The target was a bacterial carrier domain-containing protein.

Target sequence: MTANNSDNPVVDVKEKVRAFVLEYAAGKGLTEVKDDEPLLTTNIIDSLGSFRMIAFLEETFPLTIEDTDMVPENFQTLNDIESFVAGKLGKASDVAEQTPQPAPATAS

Starting binder sequence: NSLEAFMRTPIGRMIGRLISTRALVRRTVRENPGASEETPLAIVVDYRRRHGEYSEEAEHFVRVSVRLERAQ

The predicted pose of the binder on its target:
């Protein structure tokens, strides 16, 4: 087994979060979770789970989740969480283009 | 309005608890400059216990939050 690819946090995000969700929800009988399965509206992640999940993300990845990031759209599915984390890890400045906006209009 | 209706839902209450806990951490860290991380942690955890929202999950979240705020 080689682990050399595991040094890219973006590549591992979905699988790390899947493992967290399955561990948290094991007492609820959950044995699998699909990439697009709702976590919040289904209560797979409940209020206590949300505390654990936010802390897990901030410990696992070099990011800070701001108050404005705390919206259900960022955390509803594994896909949503992966996209959110990738966006935070890709941001280095206020010019990070996470929306599908082109270069400033004056340049186009 | 739609924001008020959302905040009454279970997900809205969950979001509100996260945000309010983080705000308490920020205030507590600022009020205790120079203290070890255990000081604001204990203050926030004790407040949460008194208001019926304590748990190991919340305590861990508070600890991570304290560390992040102090790293500012």
């Amino acid at each position: 087994m080689t682990a050399n690819n595991s040094d890219n946090p973006v590549v591992d995000v979905k699988e790390k979060v899947r493992a967290f969700v399955l561990e948290y929800a094991a007492g609820k009988g959950l044995t699998e979770v699909k990439d697009d399965e709702p976590l919040l509206t289904t209560n797979i992640i409940d209020s206590l789970g949300s505390f654990r999940m936010i802390a897990f993300l901030e410990e696992t990845f070099p990011l800070t989740i701001e108050d404005t990031d705390m919206v259900p759209e960022n955390f509803q599915t594994l896909n949503d969480i992966e996209s959110f984390v990738a966006g935070k890890l890709g941001k280095a400045s206020d010019v990070a283009e996470q929306t599908p906006q082109p270069a400033p209009a004056t340049a186009s | 309005n739609s924001l008020e209706a959302f905040m009454r839902t279970p997900i809205g209450r969950m979001i509100g608890r996260l945000i309010s806990t983080r705000a308490l951490v920020r205030r507590t860290v600022r009020e205790n400059p120079g203290a070890s991380e255990e000081t604001p942690l204990a203050i926030v955890v004790d407040y949460r216990r008194r208001h019926g929202e304590y748990s190991e999950e919340a305590e861990h979240f508070v600890r991570v939050s304290v560390r992040l705020e102090r790293a500012q």

All structures were computed models of the binder with its target, and all outcomes were predictions rather than measurements.

With Phe6Val, Met14Gln and Thr21Ser installed in round 1, the binder was predicted to be far inferior to the starting design, which remained the reference. Binder Phe6 had rested on target Pro72, Met14 on target Leu40, Ser47 and Ser50, and Thr21 on target Phe51. The variant could not be placed reliably, perhaps because the swaps together removed too much nonpolar surface.

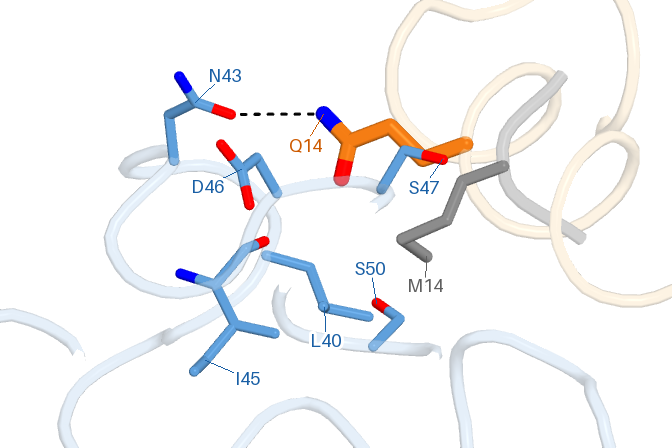
Met14Gln near target Leu40, Ser47 and Ser50, with the old side chain gray, the new one orange and target residues blue. Only one of the repeated predictions is pictured each time, with dashes for its possible hydrogen bonds; the text follows the consensus of the predictions, so the two can differ.

In round 2, the Ile15Phe and Leu68Lys swaps increased the binder's predicted affinity. On the second helix, binder Ile15 had touched target Met70 and Val71, and the larger ring also reached Leu40, Pro72 and Phe75. On the fourth helix, binder Lys68 lay against target Glu58 as leucine had, but brought a complementary charge. Either swap could have contributed, and both were carried into the new reference.

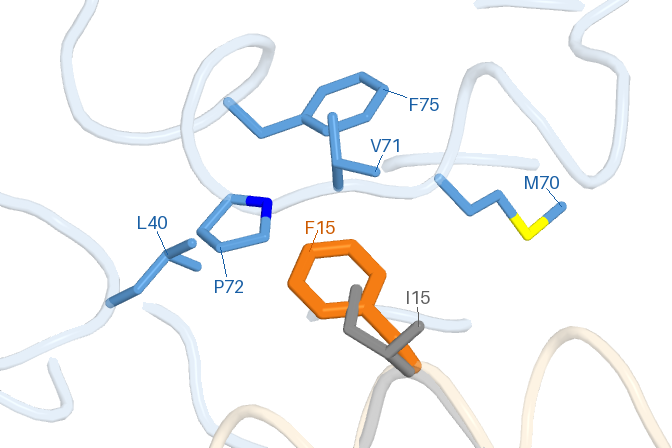
Ile15Phe among target Leu40, Met70, Val71, Pro72 and Phe75.

Round 3 combined Glu4Asn, Ala23Lys and Glu53Leu, and the computed verdict was an improved binder, which became the reference. Binder Lys23 only grazed target Asp67, and positions 4 and 53 had no persistent contact before or after, so their contacts did not explain the gain. Removing two acids and adding a base may have suited the acidic target.

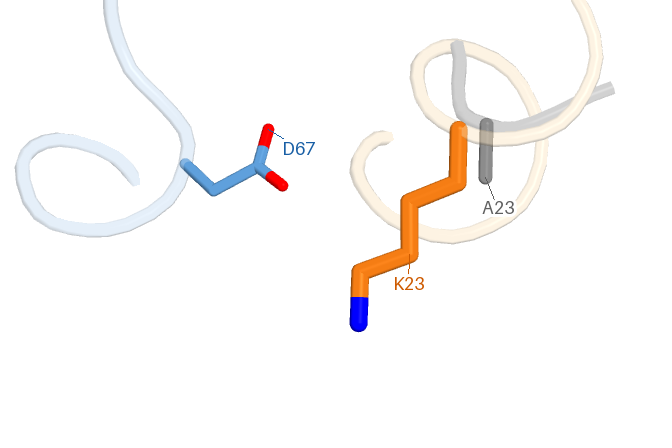
Ala23Lys beside target Asp67.

Adding Met14Leu, Phe15Tyr and Glu57Met in round 4 was expected to make binding much weaker, and the reference was kept. Binder Met14 had lain along target Asp46, Ser47 and Ser50, Phe15 in the nonpolar patch around target Met70, and Glu57 against target Leu48 and Arg52. No dependable binding mode emerged. Burying a hydroxyl or losing the acid beside the arginine could have been costly, but the effects were not separable.

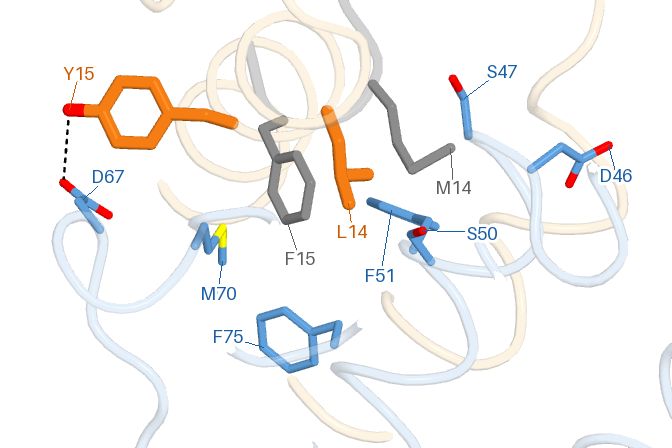
Met14Leu and Phe15Tyr with target Asp46, Ser47, Ser50, Met70 and Phe75.

With Met7Ala and Pro10Arg installed in round 5, the binder was predicted to be roughly equivalent to the reference. Neither original residue had engaged the target consistently. Binder Ala7 brushed target Thr41, while Arg10 hydrogen-bonded to target Asn43 and the backbone of Leu40 and Thr41. Such peripheral bonds may only have replaced bonds to water. Neither swap was retained.

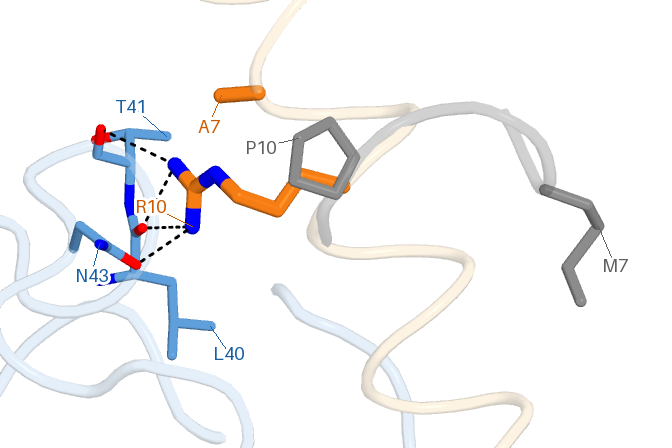
Pro10Arg and Met7Ala near target Leu40, Thr41 and Asn43.

In round 6, Arg22Phe, Arg48Met and Glu57Phe sharply decreased the modelled affinity and were discarded. Binder Arg22 had formed a salt bridge with target Glu58 and a hydrogen bond to the backbone of Ile65, neither of which a phenyl ring could supply. Binder Glu57 had adjoined target Arg52, whereas Arg48 had only skimmed target Phe51. Lost charge pairing was a plausible cause, although the variant's placement was too uncertain to tell.

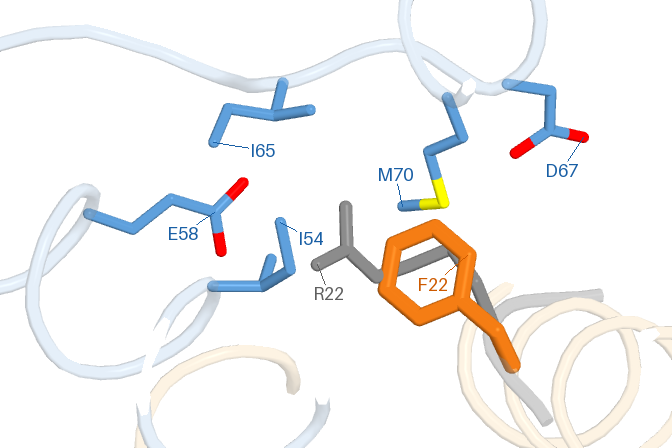
Arg22Phe laid onto the reference pose, with target Ile54, Glu58, Ile65, Asp67 and Met70.

For the Phe15Ile and Arg70Leu variant of round 7, the computed verdict was a comparable binder, and the reference stood. Binder Ile15 kept target Met70, Val71 and Pro72 but no longer reached Leu40 or Phe75, while binder position 70 stayed uninvolved. The ring therefore seemed dispensable, suggesting that Lys68 had mattered in round 2.

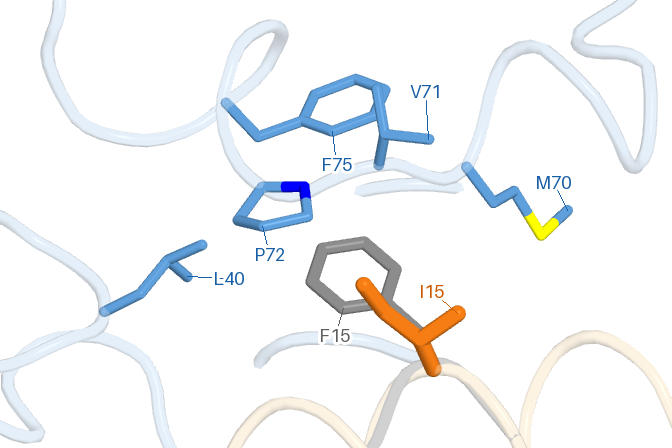
Phe15Ile among target Leu40, Met70, Val71, Pro72 and Phe75.

Adding Glu57Trp and Gln72Ile in round 8 was expected to weaken binding greatly. Binder Trp57 kept target Leu48 and Arg52 and reached Tyr24, while the binder's terminal position 72 made no lasting contact. Elsewhere, binder Arg17 settled on target Phe51, and binder Phe61 on target Ala55. The extra packing may not have repaid the loss of an acid near target Arg52, and the swaps were dropped.

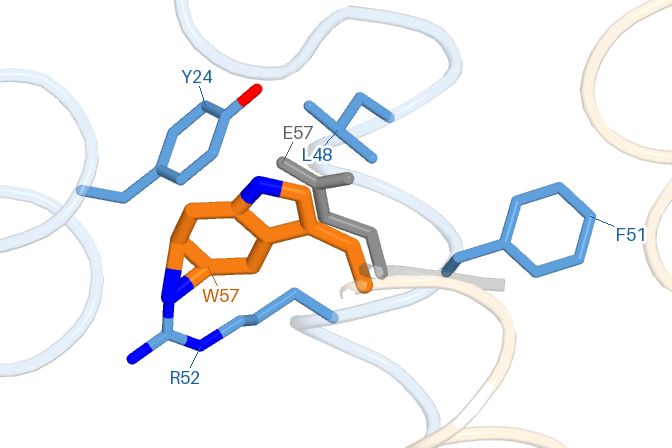
Glu57Trp with target Tyr24, Leu48, Phe51 and Arg52.

With Phe6Tyr and Glu57Asp installed in round 9's successor position set aside for the moment, round 9 itself introduced Phe15Tyr and Lys68Asp alone, and that binder was predicted to be far inferior, leaving the reference unchanged. In the reference, binder Lys68 lay against target Glu58 and hydrogen-bonded to the backbone of Glu58 and Leu63. The variant had no reliable placement. Aspartate could not donate those bonds and probably repelled Glu58, while the Tyr15 hydroxyl may have suited the target's nonpolar patch poorly.

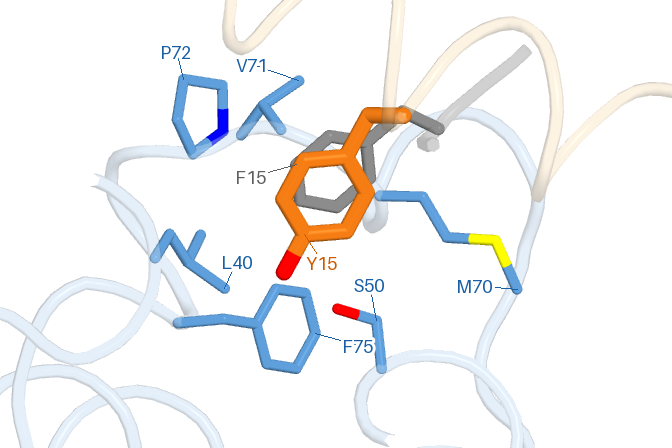
Phe15Tyr near target Leu40, Ser50, Met70 and Phe75.

In round 10, the Phe6Tyr and Glu57Asp swaps greatly decreased the predicted affinity and were not kept. Binder Tyr6 still rested on target Pro72, Asp57 retained target Leu48 and Arg52 and formed a salt bridge with the latter, and binder Arg17 gained contact with target Phe51. These contacts did not account for the decline.

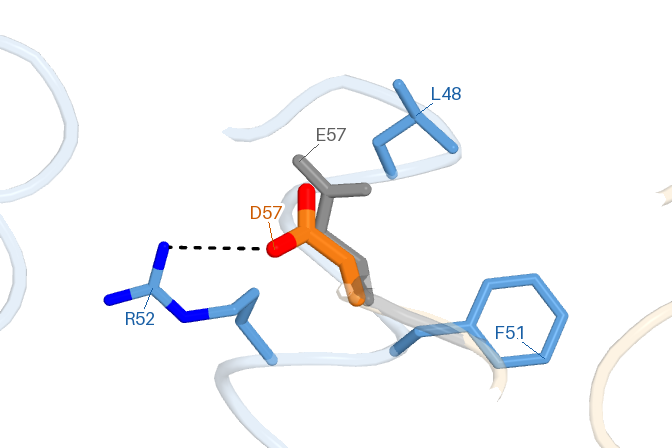
Glu57Asp with target Leu48, Phe51 and Arg52.

Round 11 tested Phe15Trp, Glu57Gln and Ala58Leu, and the computed verdict was a severely impaired binder. Binder Trp15 occupied the same patch and hydrogen-bonded to target Ser50. Gln57 left target Leu48 and Arg52 for Phe51, which Leu58 scarcely reached although alanine had sat against it. Binder Met14 also traded target Asp46 and Ser50 for Phe51, suggesting that added bulk had disturbed the fit. The reference was retained.

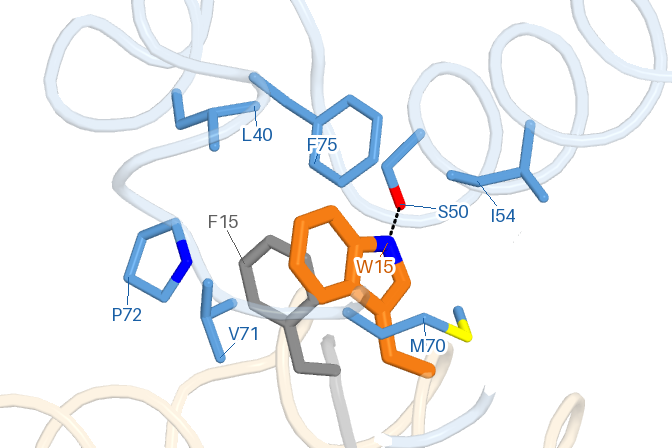
Phe15Trp among target Leu40, Ser50, Met70, Pro72 and Phe75.

Adding Leu18His and His60Tyr in round 12 was expected to make binding much weaker, so neither was adopted. Binder Leu18 had nestled against target Ser50, Phe51 and Ile54; histidine hydrogen-bonded to Ser50 and the Phe51 backbone but lost Ile54. Binder Tyr60 kept a hydrogen bond to target Glu59 and reached Ala55, and binder Arg67 gained a salt bridge to Glu59. Burying a polar ring at position 18 may have outweighed these additions.

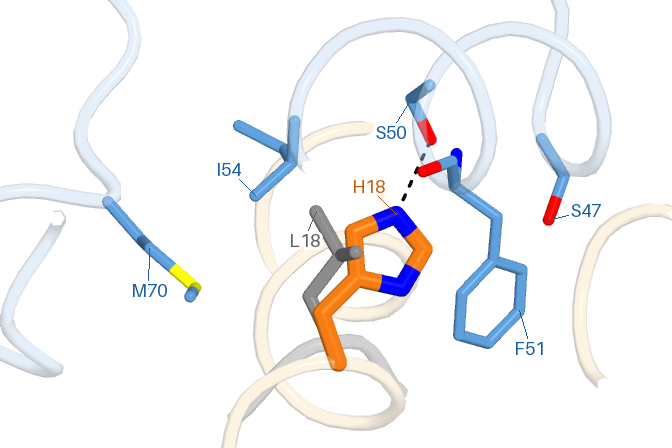
Leu18His with target Ser50, Phe51 and Ile54.

With Phe15Leu and Gln72Ala installed in round 13, the binder was predicted to be about equivalent, and the reference stayed. Like isoleucine, binder Leu15 touched target Met70, Val71 and Pro72, while binder position 72 remained unengaged. A medium-sized aliphatic side chain again appeared sufficient for this patch.

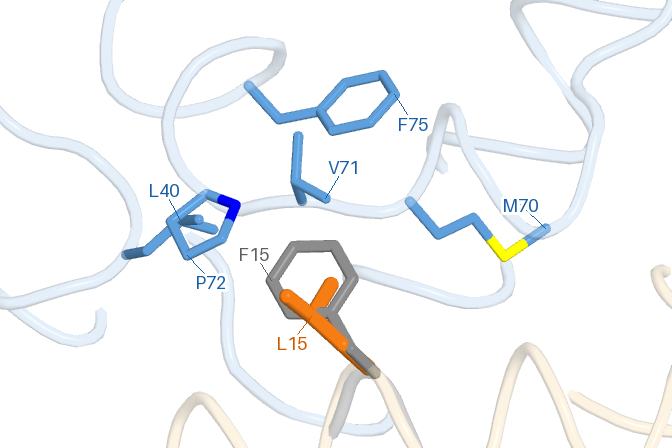
Phe15Leu among target Leu40, Met70, Val71, Pro72 and Phe75.

In round 14, Thr21Val and Glu57Asp steeply lowered the modelled affinity and were rejected. Binder Val21 preserved the contact with target Phe51. Asp57 formed a salt bridge with target Arg52 but lost Leu48, and binder His60 no longer packed against target Glu59. Aspartate's recurrence suggested that the shorter acid seated the fourth helix less well, although it was not tested alone.

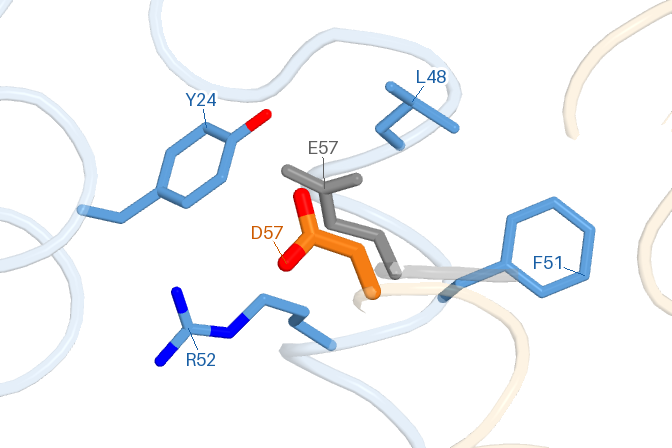
Glu57Asp near target Tyr24, Leu48, Phe51 and Arg52.

For the Asn4Phe and Lys23Ala variant of round 15, the computed verdict was an essentially equivalent binder, which did not replace the reference. Binder position 4 still made no persistent contact, and Ala23 gave up the glancing approach to target Asp67. The gain in round 3 thus probably owed little to Lys23 itself.

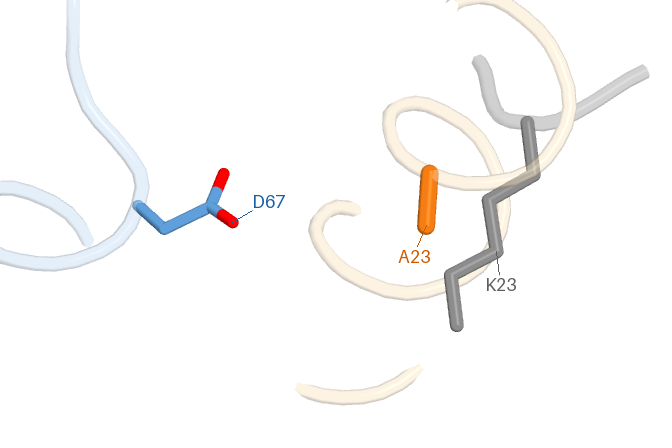
Lys23Ala beside target Asp67.

Adding His51Asn, Glu57Asp and His60Arg in round 16 was expected to make binding far weaker, and the reference held. Binder position 51 had no stable contact in either form, and Asp57 again paired with target Arg52 while losing Leu48. Binder Arg60 replaced histidine's hydrogen bond to target Glu59 with a salt bridge, but also came close to target Arg52, where repulsion may have compounded any cost of the shorter acid.

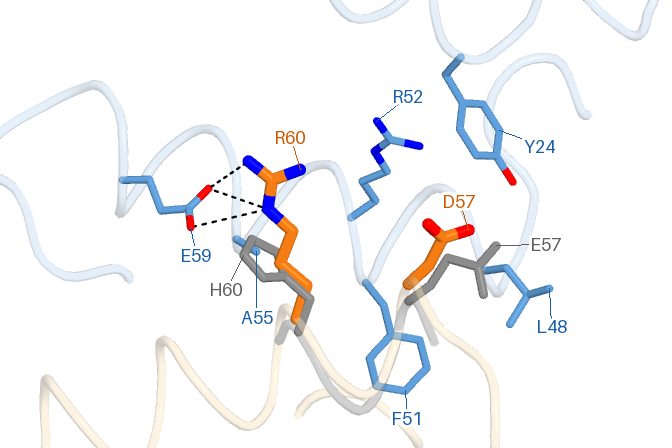
Glu57Asp and His60Arg with target Leu48, Arg52, Ala55 and Glu59.

With Arg17Val and Leu18Trp installed in round 17, the binder was predicted to be greatly inferior and was set aside. Binder Val17 lost arginine's hydrogen bond to target Ser47. Trp18 kept target Phe51 and Ile54 but left Ser50 and extended to Glu58, Ile65 and Met70. The binder shifted, altering the contacts of its Ile11 and Met14, which suggested that the indole was too large for this site.

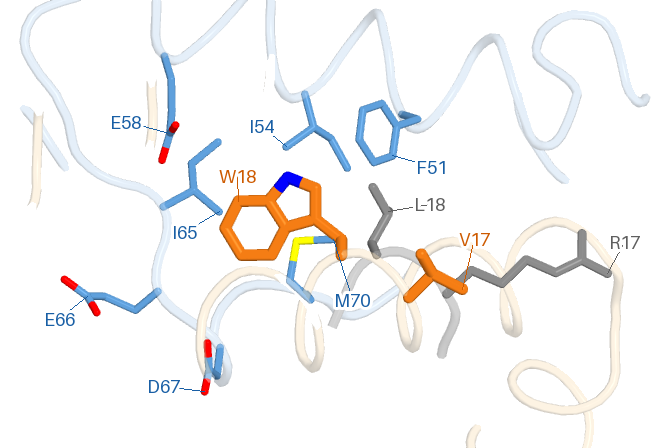
Leu18Trp and Arg17Val with target Phe51, Ile54, Glu58, Ile65 and Met70.

In round 18, Asn4Glu, Lys23Ala and Lys68Leu greatly decreased the predicted affinity and were not carried forward. Binder Leu68 still lay against target Glu58 but lost the hydrogen bonds to the Glu58 and Leu63 backbone. Binder Glu4 and Ala23 made no lasting contact. Because Lys23Ala had been tolerated in round 15, losing Lys68 was the likeliest cause, although the restored acid at position 4 could have contributed.

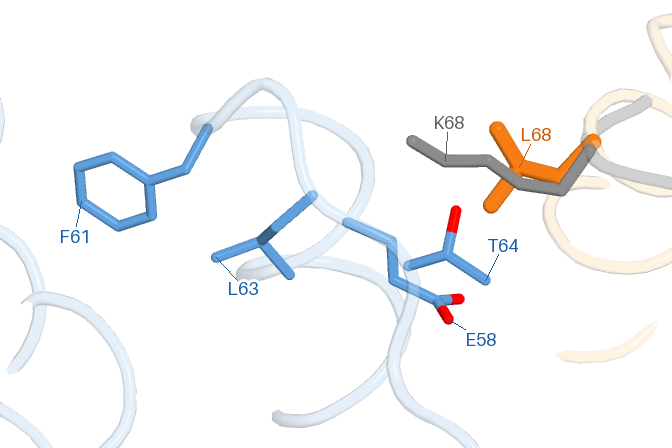
Lys68Leu with target Glu58, Phe61, Leu63 and Thr64.

The best design overall was the reference from round 3, carrying Glu4Asn, Ile15Phe, Ala23Lys, Glu53Leu and Leu68Lys. It was predicted to bind far better than the starting design, and its interface was modelled with confidence.

Final binder sequence: NSLNAFMRTPIGRMFGRLISTRKLVRRTVRENPGASEETPLAIVVDYRRRHGLYSEEAEHFVRVSVRKERAQ

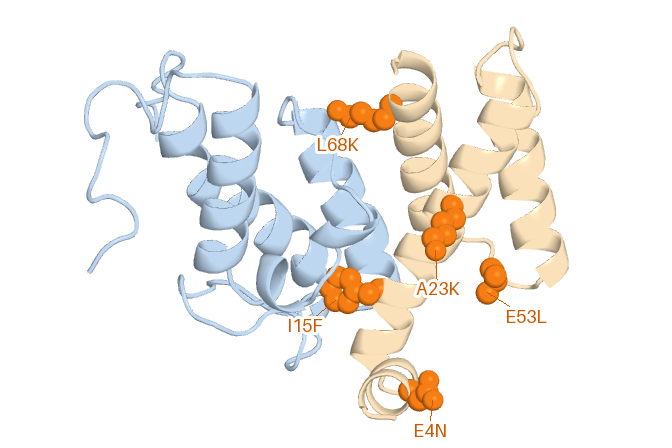
The final complex, with the target pale blue, the binder pale orange and side chains that differ from the start as orange spheres.

Overall, the predictions favored a nonpolar face on the binder's second helix, bordered by matched charges. Binder position 15 accepted phenylalanine, isoleucine or leucine against target Met70, Val71 and Pro72, while leucine was preferred at position 18 against target Phe51 and Ile54. Binder Phe6, Ile11, Met14, Ile19, Thr21, Ala58, Phe61 and Val64 completed the packing. Around them, the favored design placed binder Arg22 and Lys68 at target Glu58 and nearby backbone, Arg26 at target Asp67, Arg17 at target Ser47, His60 at target Glu59, and Glu57 across target Leu48 and Arg52.

The predictions disfavored variants with tyrosine or tryptophan at binder position 15, histidine or tryptophan at 18, or any tested replacement of Arg22, Lys68 or Glu57, including the conservative Glu57Asp. Because swaps always came in groups, these preferences remained inferences. Extra contacts alone did not reliably improve predicted binding, which appeared to depend more on matching each side chain's size, polarity and charge to its site.